The target is the Cyanovirin-N domain-containing protein from Collybiopsis luxurians FD-317 M1.

Target sequence: MPFDRTYQNPHLVNSYLTIKYANKNLVLDLDTCLSIANGRLVWGGRGGISALRNQSLSGSDLSGEVEYRGKWVPVQLDLSTNIQVKNNRLQYIATPTRASTPVNRPSPAAPAPAPAPV

Starting nanobody, numbered sequentially: QVQLQESGGGLVQAGESLRLSCAASGGTFSIYSMGWFRQAPGKEREFVASITLSTGPSYAMDFVKGRFTISRDNSKNTLYLQMNSLKPEDTAVYYCAAISTRSTSVFPEDYDYWGQGTQVTVSS

Predicted starting complex, target first:
């Protein structure tokens, strides 16, 4: 069941996500399912919330800042992609991992063009 | 496929203002966040600001904080960057970018769609 439409009062206290569902508060410790990798907030691993500063939650959009190479950089993550209620529990659902075609992965975004001539 | 087109660049004097626009078209319902990057001659492309389209929170890097404001007009699928109190060090090509992955970062390689860029030149 999607996180954002049937749940009331989503909020974050420290690393704990709380929502109201069917007149019950359901809680999940996001530090058990989020981590920091290469200046990014990512699903899986641990300690991602504890590594944030200025974290806030707006609907299902978690935001904050992480330290990367001595600077604090912004990050955001939509919690609704991997958080659901099942069996009256708020739980993390891992993103399915798929072996793509063996040799031809989708290209990343186009590289930055050369600096524009002046 | 999502297409992005910037406009509004040009030559201005230090202390003046400029407003950049980015029109988004094609498949835009899949976009999670849009942002602005800039690249000065001899430098790497750097994150300037972004806005999350569904909930509306925005972020800007410290070097432009208080001077640049990101905003959008959902009725036109248009992203704006209002640039006030421009300085010569703001001279760069400014790029609109979009990400469909449901997370954001400051790293250009994480963005799926890019505009062609618009030149901003600030003379002293």
């Amino acid at each position: 069941m999607p996180f954002d439409r049937t749940y009331q009062n989503p909020h974050l206290v420290n690393s704990y996500l709380t929502i109201k569902y069917a007149n019950k508060n359901l809680v999940l410790d996001l530090d058990t399912c989020l981590s920091i990798a290469n200046g990014r907030l990512v699903w899986g691993g641990r300690g991602g919330i504890s590594a944030l500063r200025n974290q806030s939650l707006s609907g299902s959009d978690l935001s904050g800042e992480v330290e990367y190479r001595g600077k604090w950089v912004p990050v955001q993550l939509d919690l609704s992609t991997n958080i659901q209620v099942k069996n009256n529990r708020l739980q993390y659902i891992a993103t399915p991992t798929r072996a793509s075609t063996p040799v031809n992965r989708p290209s990343p975004a186009a590289p930055a063009p050369a600096p524009a001539p002046v | 496929q999502v297409q992005l087109q910037e406009s509004g660049g040009g030559l201005v004097q230090a202390g003046e203002s400029l407003r950049l626009s980015c029109a988004a078209s094609g498949g835009t319902f899949s976009i999670y966040s849009m942002g602005w990057f800039r690249q000065a001659p001899g430098k790497e492309r750097e994150f300037v600001a972004s806005i999350t389209l569904s909930t509306g929170p925005s972020y800007a890097m410290d070097f432009v904080k208080g001077r640049f404001t990101i905003s959008r007009d959902n009725s036109k699928n248009t992203l704006y960057l209002q640039m006030n109190s421009l300085k010569p060090e703001d001279t760069a090509v400014y790029y609109c970018a979009a990400i469909s992955t449901r997370s954001t970062s400051v790293f250009p390689e994480d963005y799926d769609y890019w505009g062609q860029g618009t030149q901003v030149t600030v003379s002293s």

All structures and binding changes here are computed predictions rather than experimental observations.

What does T52N+S54R do in the binder's CDR2? T52 hydrogen-bonds to target Q76, and S54 to target D61.

Result: The pair is predicted to boost binding and becomes the parent for further changes. In a shifted pose, N52 both bonds to and packs against Q76, while R54 hydrogen-bonds to target S60 and forms salt bridges with D61 and D78. Arginine probably suits this acidic patch, though neither change is tested alone.

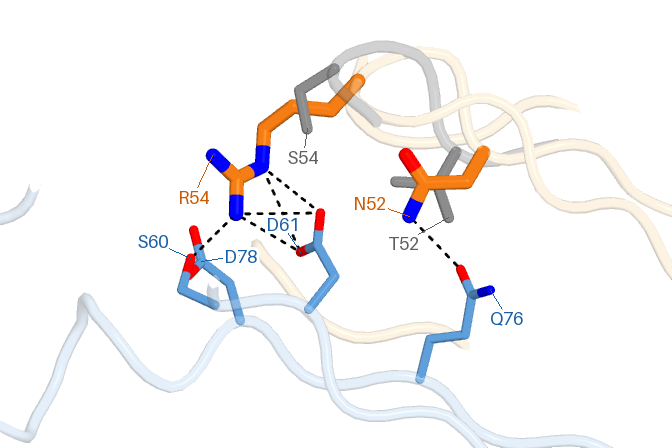
S54R+T52N with old side chains gray, new ones orange, and target S60, D61, Q76 and D78 blue. Each close-up shows one of several predicted models, with close polar atoms joined by dashes; some don't hold up in repeat predictions, and the text doesn't count them.

How does S33F+S103D fare? S33 in CDR1 has no lasting contact, and S103 in CDR3 rests against target L77.

Result: This variant is inferior by the score, so the parent stays. F33 reaches target Q76 and D103 bonds to the D78 backbone, but binder Y32 loses D61 and D78. Extra negative charge may also suit this acidic region poorly.

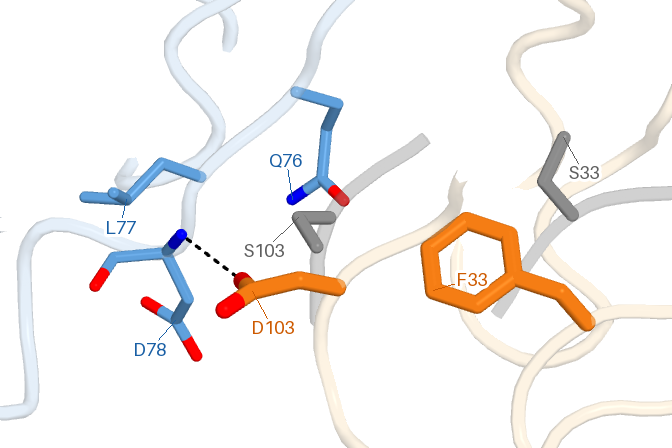
S103D+S33F with target Q76, L77 and D78.

What about R54S+T104F? R54 holds the two target aspartates, while T104 in CDR3 packs against target Q76 and hydrogen-bonds to its backbone.

Result: The changes are predicted to diminish binding sharply. S54 makes no stable contact, and F104 lies against target P74 and Q76 without the hydrogen bonds. Binder Y32 also lets go, so the loss of several polar anchors is a likely cause.

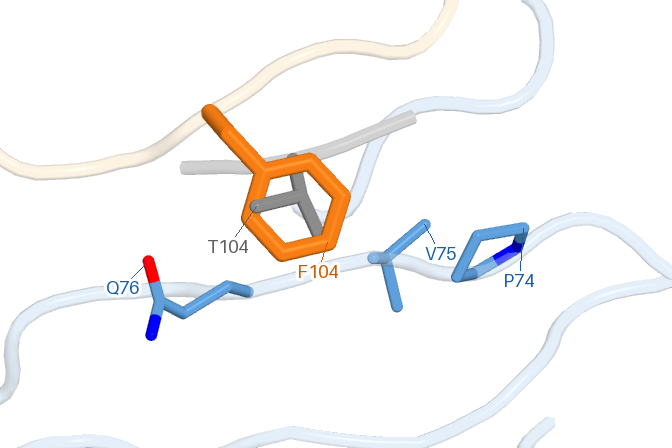
T104F with target P74, V75 and Q76.

What follows from Y59L+D110V? Y59 in CDR2 hydrogen-bonds to target E65 and packs against E65 and P74. D110 in CDR3 forms a salt bridge with target R40.

Result: By the score, the variant is far inferior, and no reliable binding arrangement emerges. Neither aliphatic side chain can supply the original polar interaction, which may explain the loss.

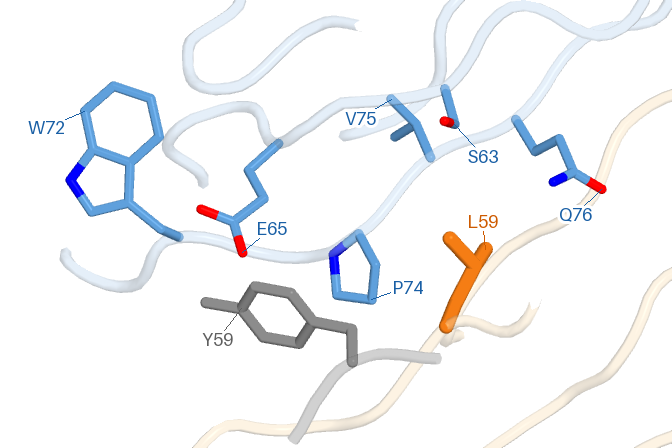
Y59L with target S63, E65, W72, P74, V75 and Q76.

How does N52F+V106Y compare? N52 bonds to target Q76, and V106 in CDR3 sits against target V73 and P74.

Result: Binding is predicted to diminish greatly. Both rings keep the same packing partners, but position 52 and binder T104 each lose a hydrogen bond to Q76. The added bulk may push the binder out of register.

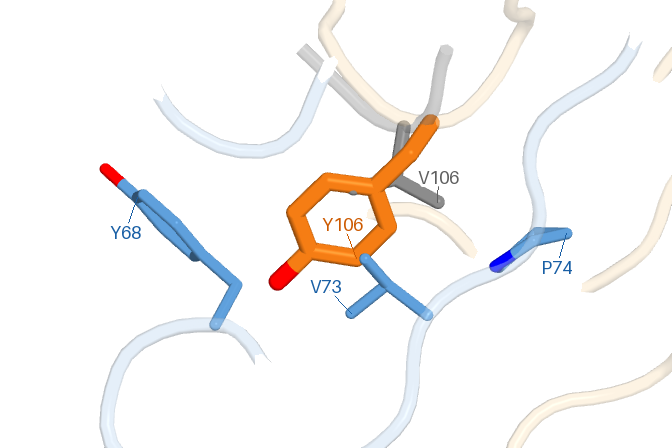
V106Y with target Y68, V73 and P74.

What happens with Y59M+S103N? Y59 contacts target E65 and P74, and S103 contacts target L77.

Result: This variant is much inferior by the score. M59 lies along target P74, V75 and Q76, while N103 only grazes Q76 and L77. The E65 hydrogen bond disappears and binder D62 approaches E65, probably adding repulsion.

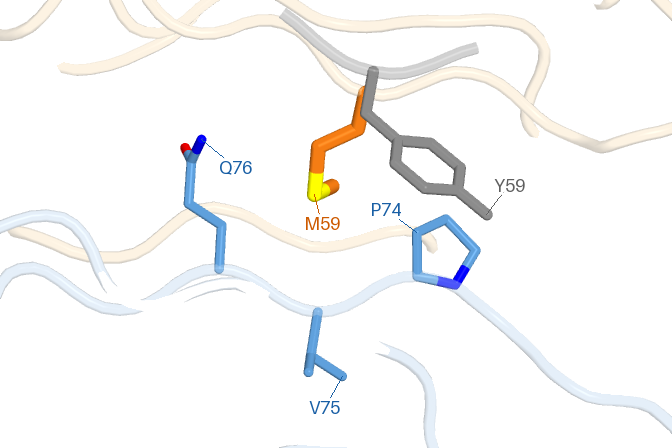
Y59M with target P74, V75 and Q76, the old binder superimposed on the new pose.

What is the effect of Y32L+Y59N? Y32 in CDR1 hydrogen-bonds to target D61 and packs against D61 and D78. Y59 bonds to target E65.

Result: The pair is predicted to diminish binding. L32 has no stable partner, and N59 keeps target P74 but bonds to Q76. Binder N52 switches from Q76 to D61. These rearranged bonds apparently cannot replace the two tyrosines.

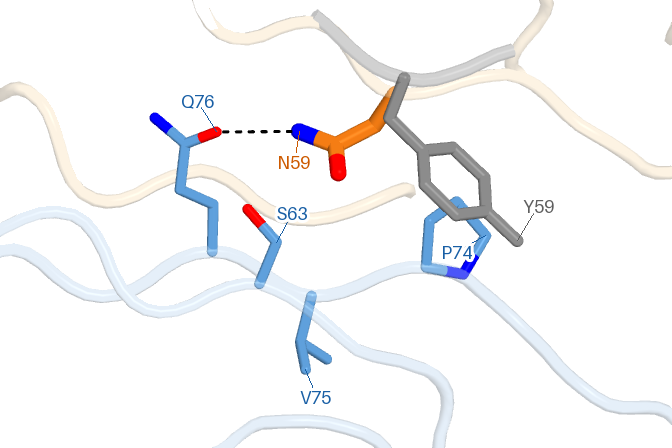
Y59N with target S63, P74, V75 and Q76, the old binder superimposed on the new pose.

Where does S103A+T104I lead? These CDR3 residues meet target L77 and Q76 respectively, T104 through backbone hydrogen bonds as well as packing.

Result: The score rates it inferior. A103 touches target Q76, and I104 covers P74, V75 and Q76 without those hydrogen bonds. Their loss may be the cost, along with binder R102 drawing near the like-charged target R40.

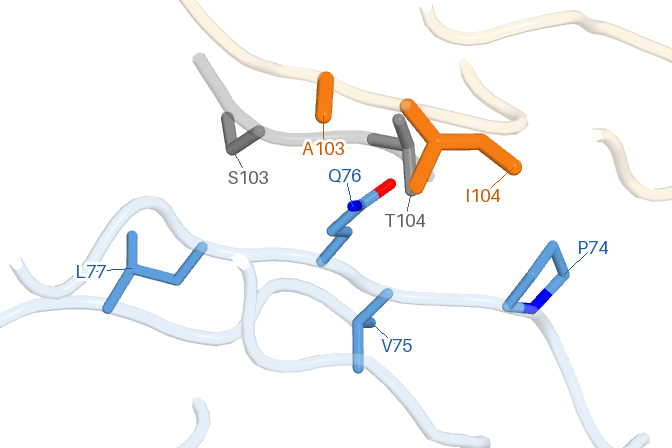
T104I+S103A with target P74, V75, Q76 and L77.

What does Y32R+Y111W bring? Y32 contacts target D61 and D78, while Y111 in CDR3 has no lasting target contact.

Result: It is predicted to diminish binding substantially. R32 forms salt bridges with both aspartates and W111 stays unengaged, but binder N52 loses target Q76 and R54 loses S60. A second arginine may crowd a patch that R54 already serves.

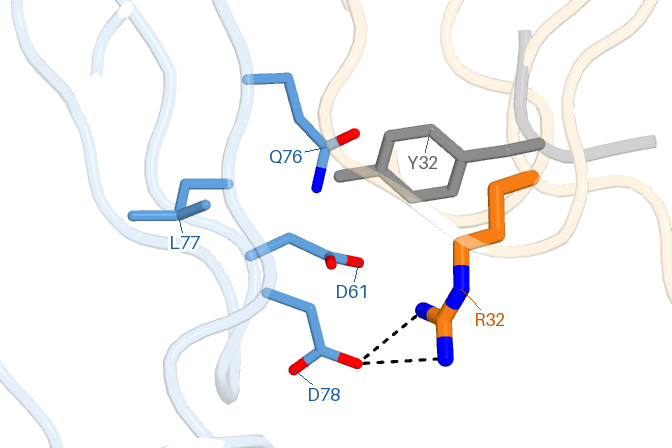
Y32R with target D61, Q76, L77 and D78.

How does D110E+D112E perform? In CDR3, D110 pairs with target R40, and D112 has no regular partner.

Result: The variant is far inferior by the score. E110 keeps the salt bridge and adds packing against R40, while E112 remains free. The contacts do not explain this drop.

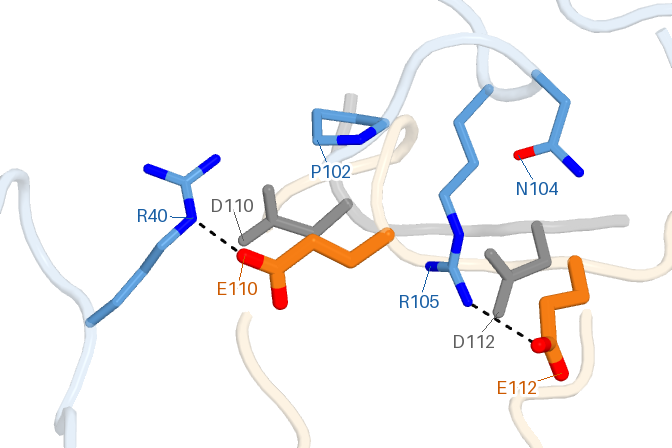
D110E+D112E with target R40, P102, N104 and R105.

What comes of F107P+P108V in CDR3? F107 nestles against target N38, G39, R40 and Y68, while P108 makes no persistent contact.

Result: A large predicted fall in binding follows, and the model cannot place the binder with confidence. Removing the aromatic ring and moving a proline could disrupt both packing and loop shape.

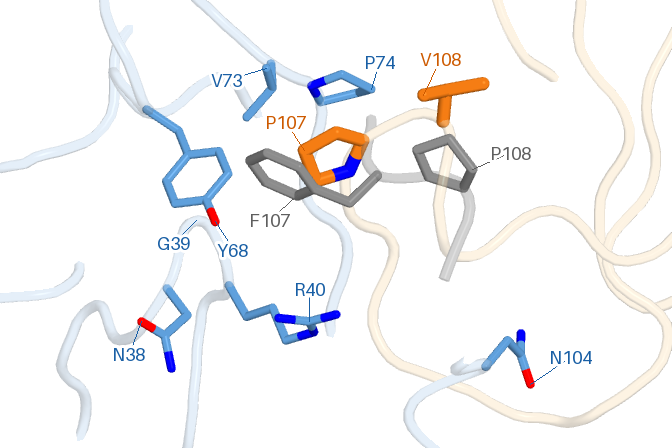
F107P+P108V with target N38, G39, R40, Y68, V73, P74 and N104.

What about Y32E+F107L? Y32 bonds to target D61, and F107 covers the patch between target N38 and Y68.

Result: By the score, this is markedly inferior. E32 bonds to target Q76 but sits near D61, where repulsion is likely, and binder R54 loses its bridge to D78. The smaller L107 keeps target N38, R40 and Y68 but misses G39.

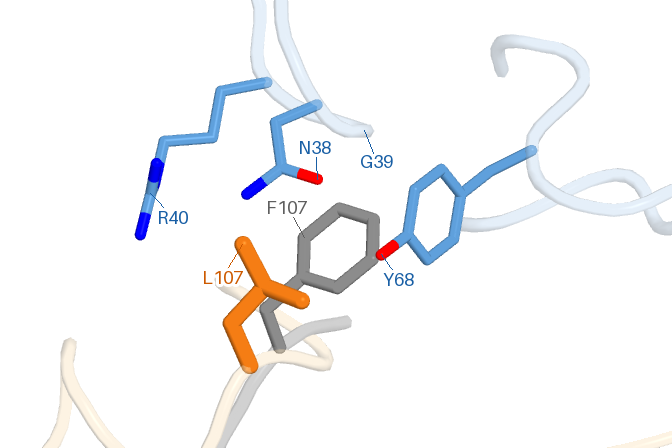
F107L with target N38, G39, R40 and Y68.

How does P57R+T104L turn out? P57 in CDR2 just brushes target Q76, whose backbone T104 binds.

Result: The changes are predicted to diminish binding. R57 bonds to target S58 and pairs with D61, while binder Y32 loses D61. L104 packs against target P74 and Q76 but lacks the backbone bonds. Competition for D61 may disturb the fit.

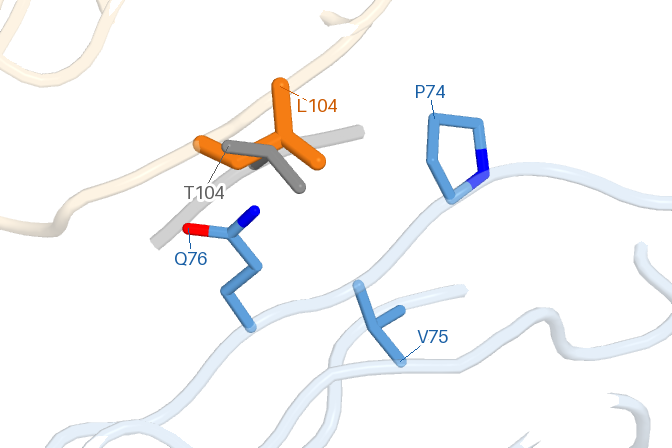
T104L with target P74, V75 and Q76.

What does R54Y+Y111R do? R54 engages target S60, D61 and D78, and Y111 has no consistent contact.

Result: It is inferior by the score. Y54 only skims target D61, and R111 finds no partner. The missing salt bridges are the likeliest explanation.

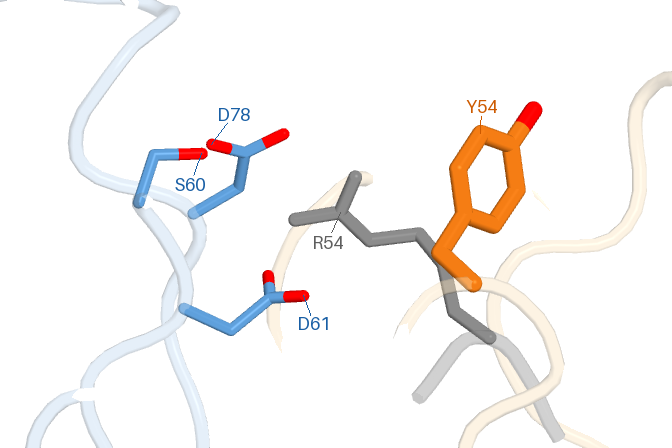
R54Y with target S60, D61 and D78.

What happens with Y59K+Y111F? Y59 lies against target E65 and P74, while Y111 is unengaged.

Result: Binding is predicted to diminish. K59 hardly reaches E65 or P74, F111 makes no lasting contact, and binder T55 loses its bond to target D61. A flexible lysine seems a poor substitute for the ring and hydroxyl, even beside an acid.

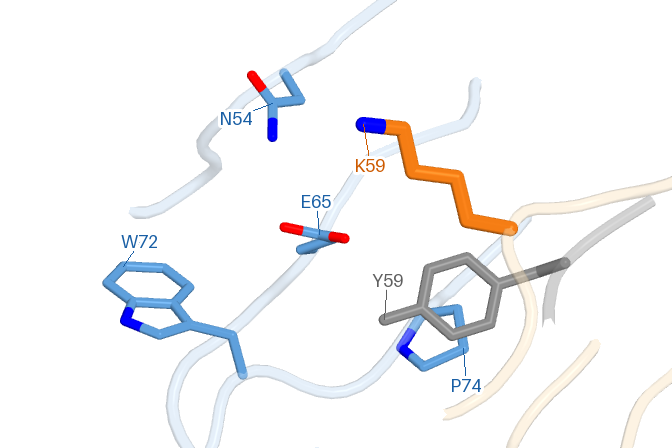
Y59K with target N54, E65, W72 and P74.

How does T104L+Y111W fare? T104 packs against target Q76 and bonds to its backbone, while Y111 has no stable partner.

Result: This variant is superior by the score and becomes the new parent. L104 adds packing against target P74 and, this time, keeps the backbone-to-backbone bond with Q76, which may account for the gain. W111 has no steady contact, and binder N52 loses its Q76 packing. Both changes appeared earlier in inferior variants with other partners, so neither earns the credit alone.

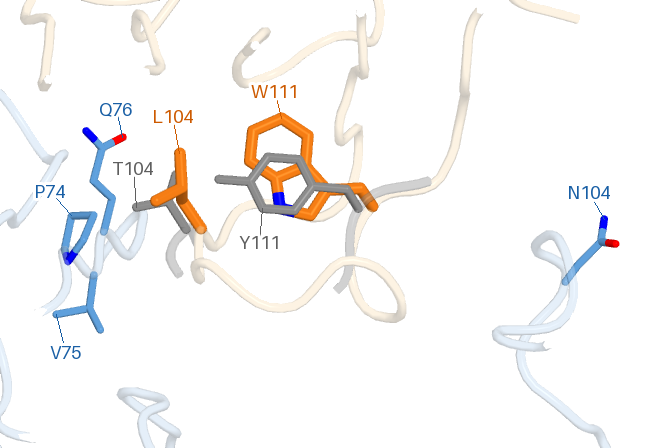
T104L+Y111W with target P74, V75, Q76 and N104.

The best design carries T52N+S54R+T104L+Y111W. It is far superior to the start by the score, and its interface is modelled with confidence.

Final sequence: QVQLQESGGGLVQAGESLRLSCAASGGTFSIYSMGWFRQAPGKEREFVASINLRTGPSYAMDFVKGRFTISRDNSKNTLYLQMNSLKPEDTAVYYCAAISTRSLSVFPEDWDYWGQGTQVTVSS

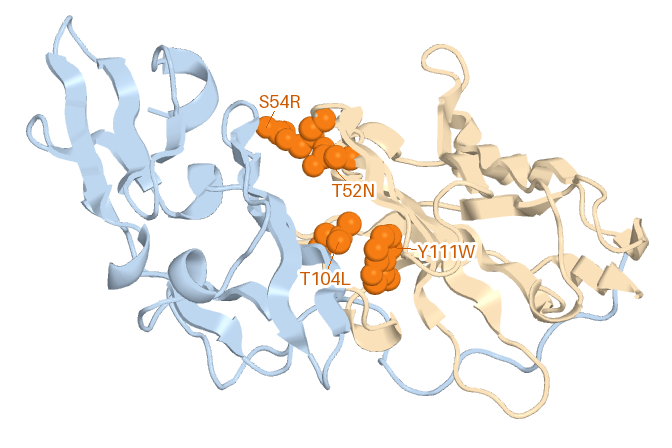
The whole final complex, with the target pale blue, the binder pale orange, and side chains that differ from the start as orange spheres.

The predictions favor a binder that follows the target strand from V73 to D78. Binder L104 and R102 make backbone hydrogen bonds to target Q76 and D78, and N52 offers Q76 a small polar partner. Hydrophobic binder residues F47, L104 and V106 cover target P74, joined by Y59, whose hydroxyl can also reach E65.

On one flank, the acidic patch favors arginine at binder position 54, which finally pairs with target D4, D61 and D78, alongside the ring and hydroxyl of Y32. On the other, binder F107 supplies aromatic packing near target Y68, acidic E109 and D110 pair with target R40, and D112 pairs with target R105.

Because changes were tested in pairs, the cautions are inferences. The predictions disfavor replacing binder Y32, Y59 or F107, placing acids or further arginines near target D61 and D78, lengthening the aspartates at 110 and 112 together, and adding bulk that costs the backbone bond to target Q76.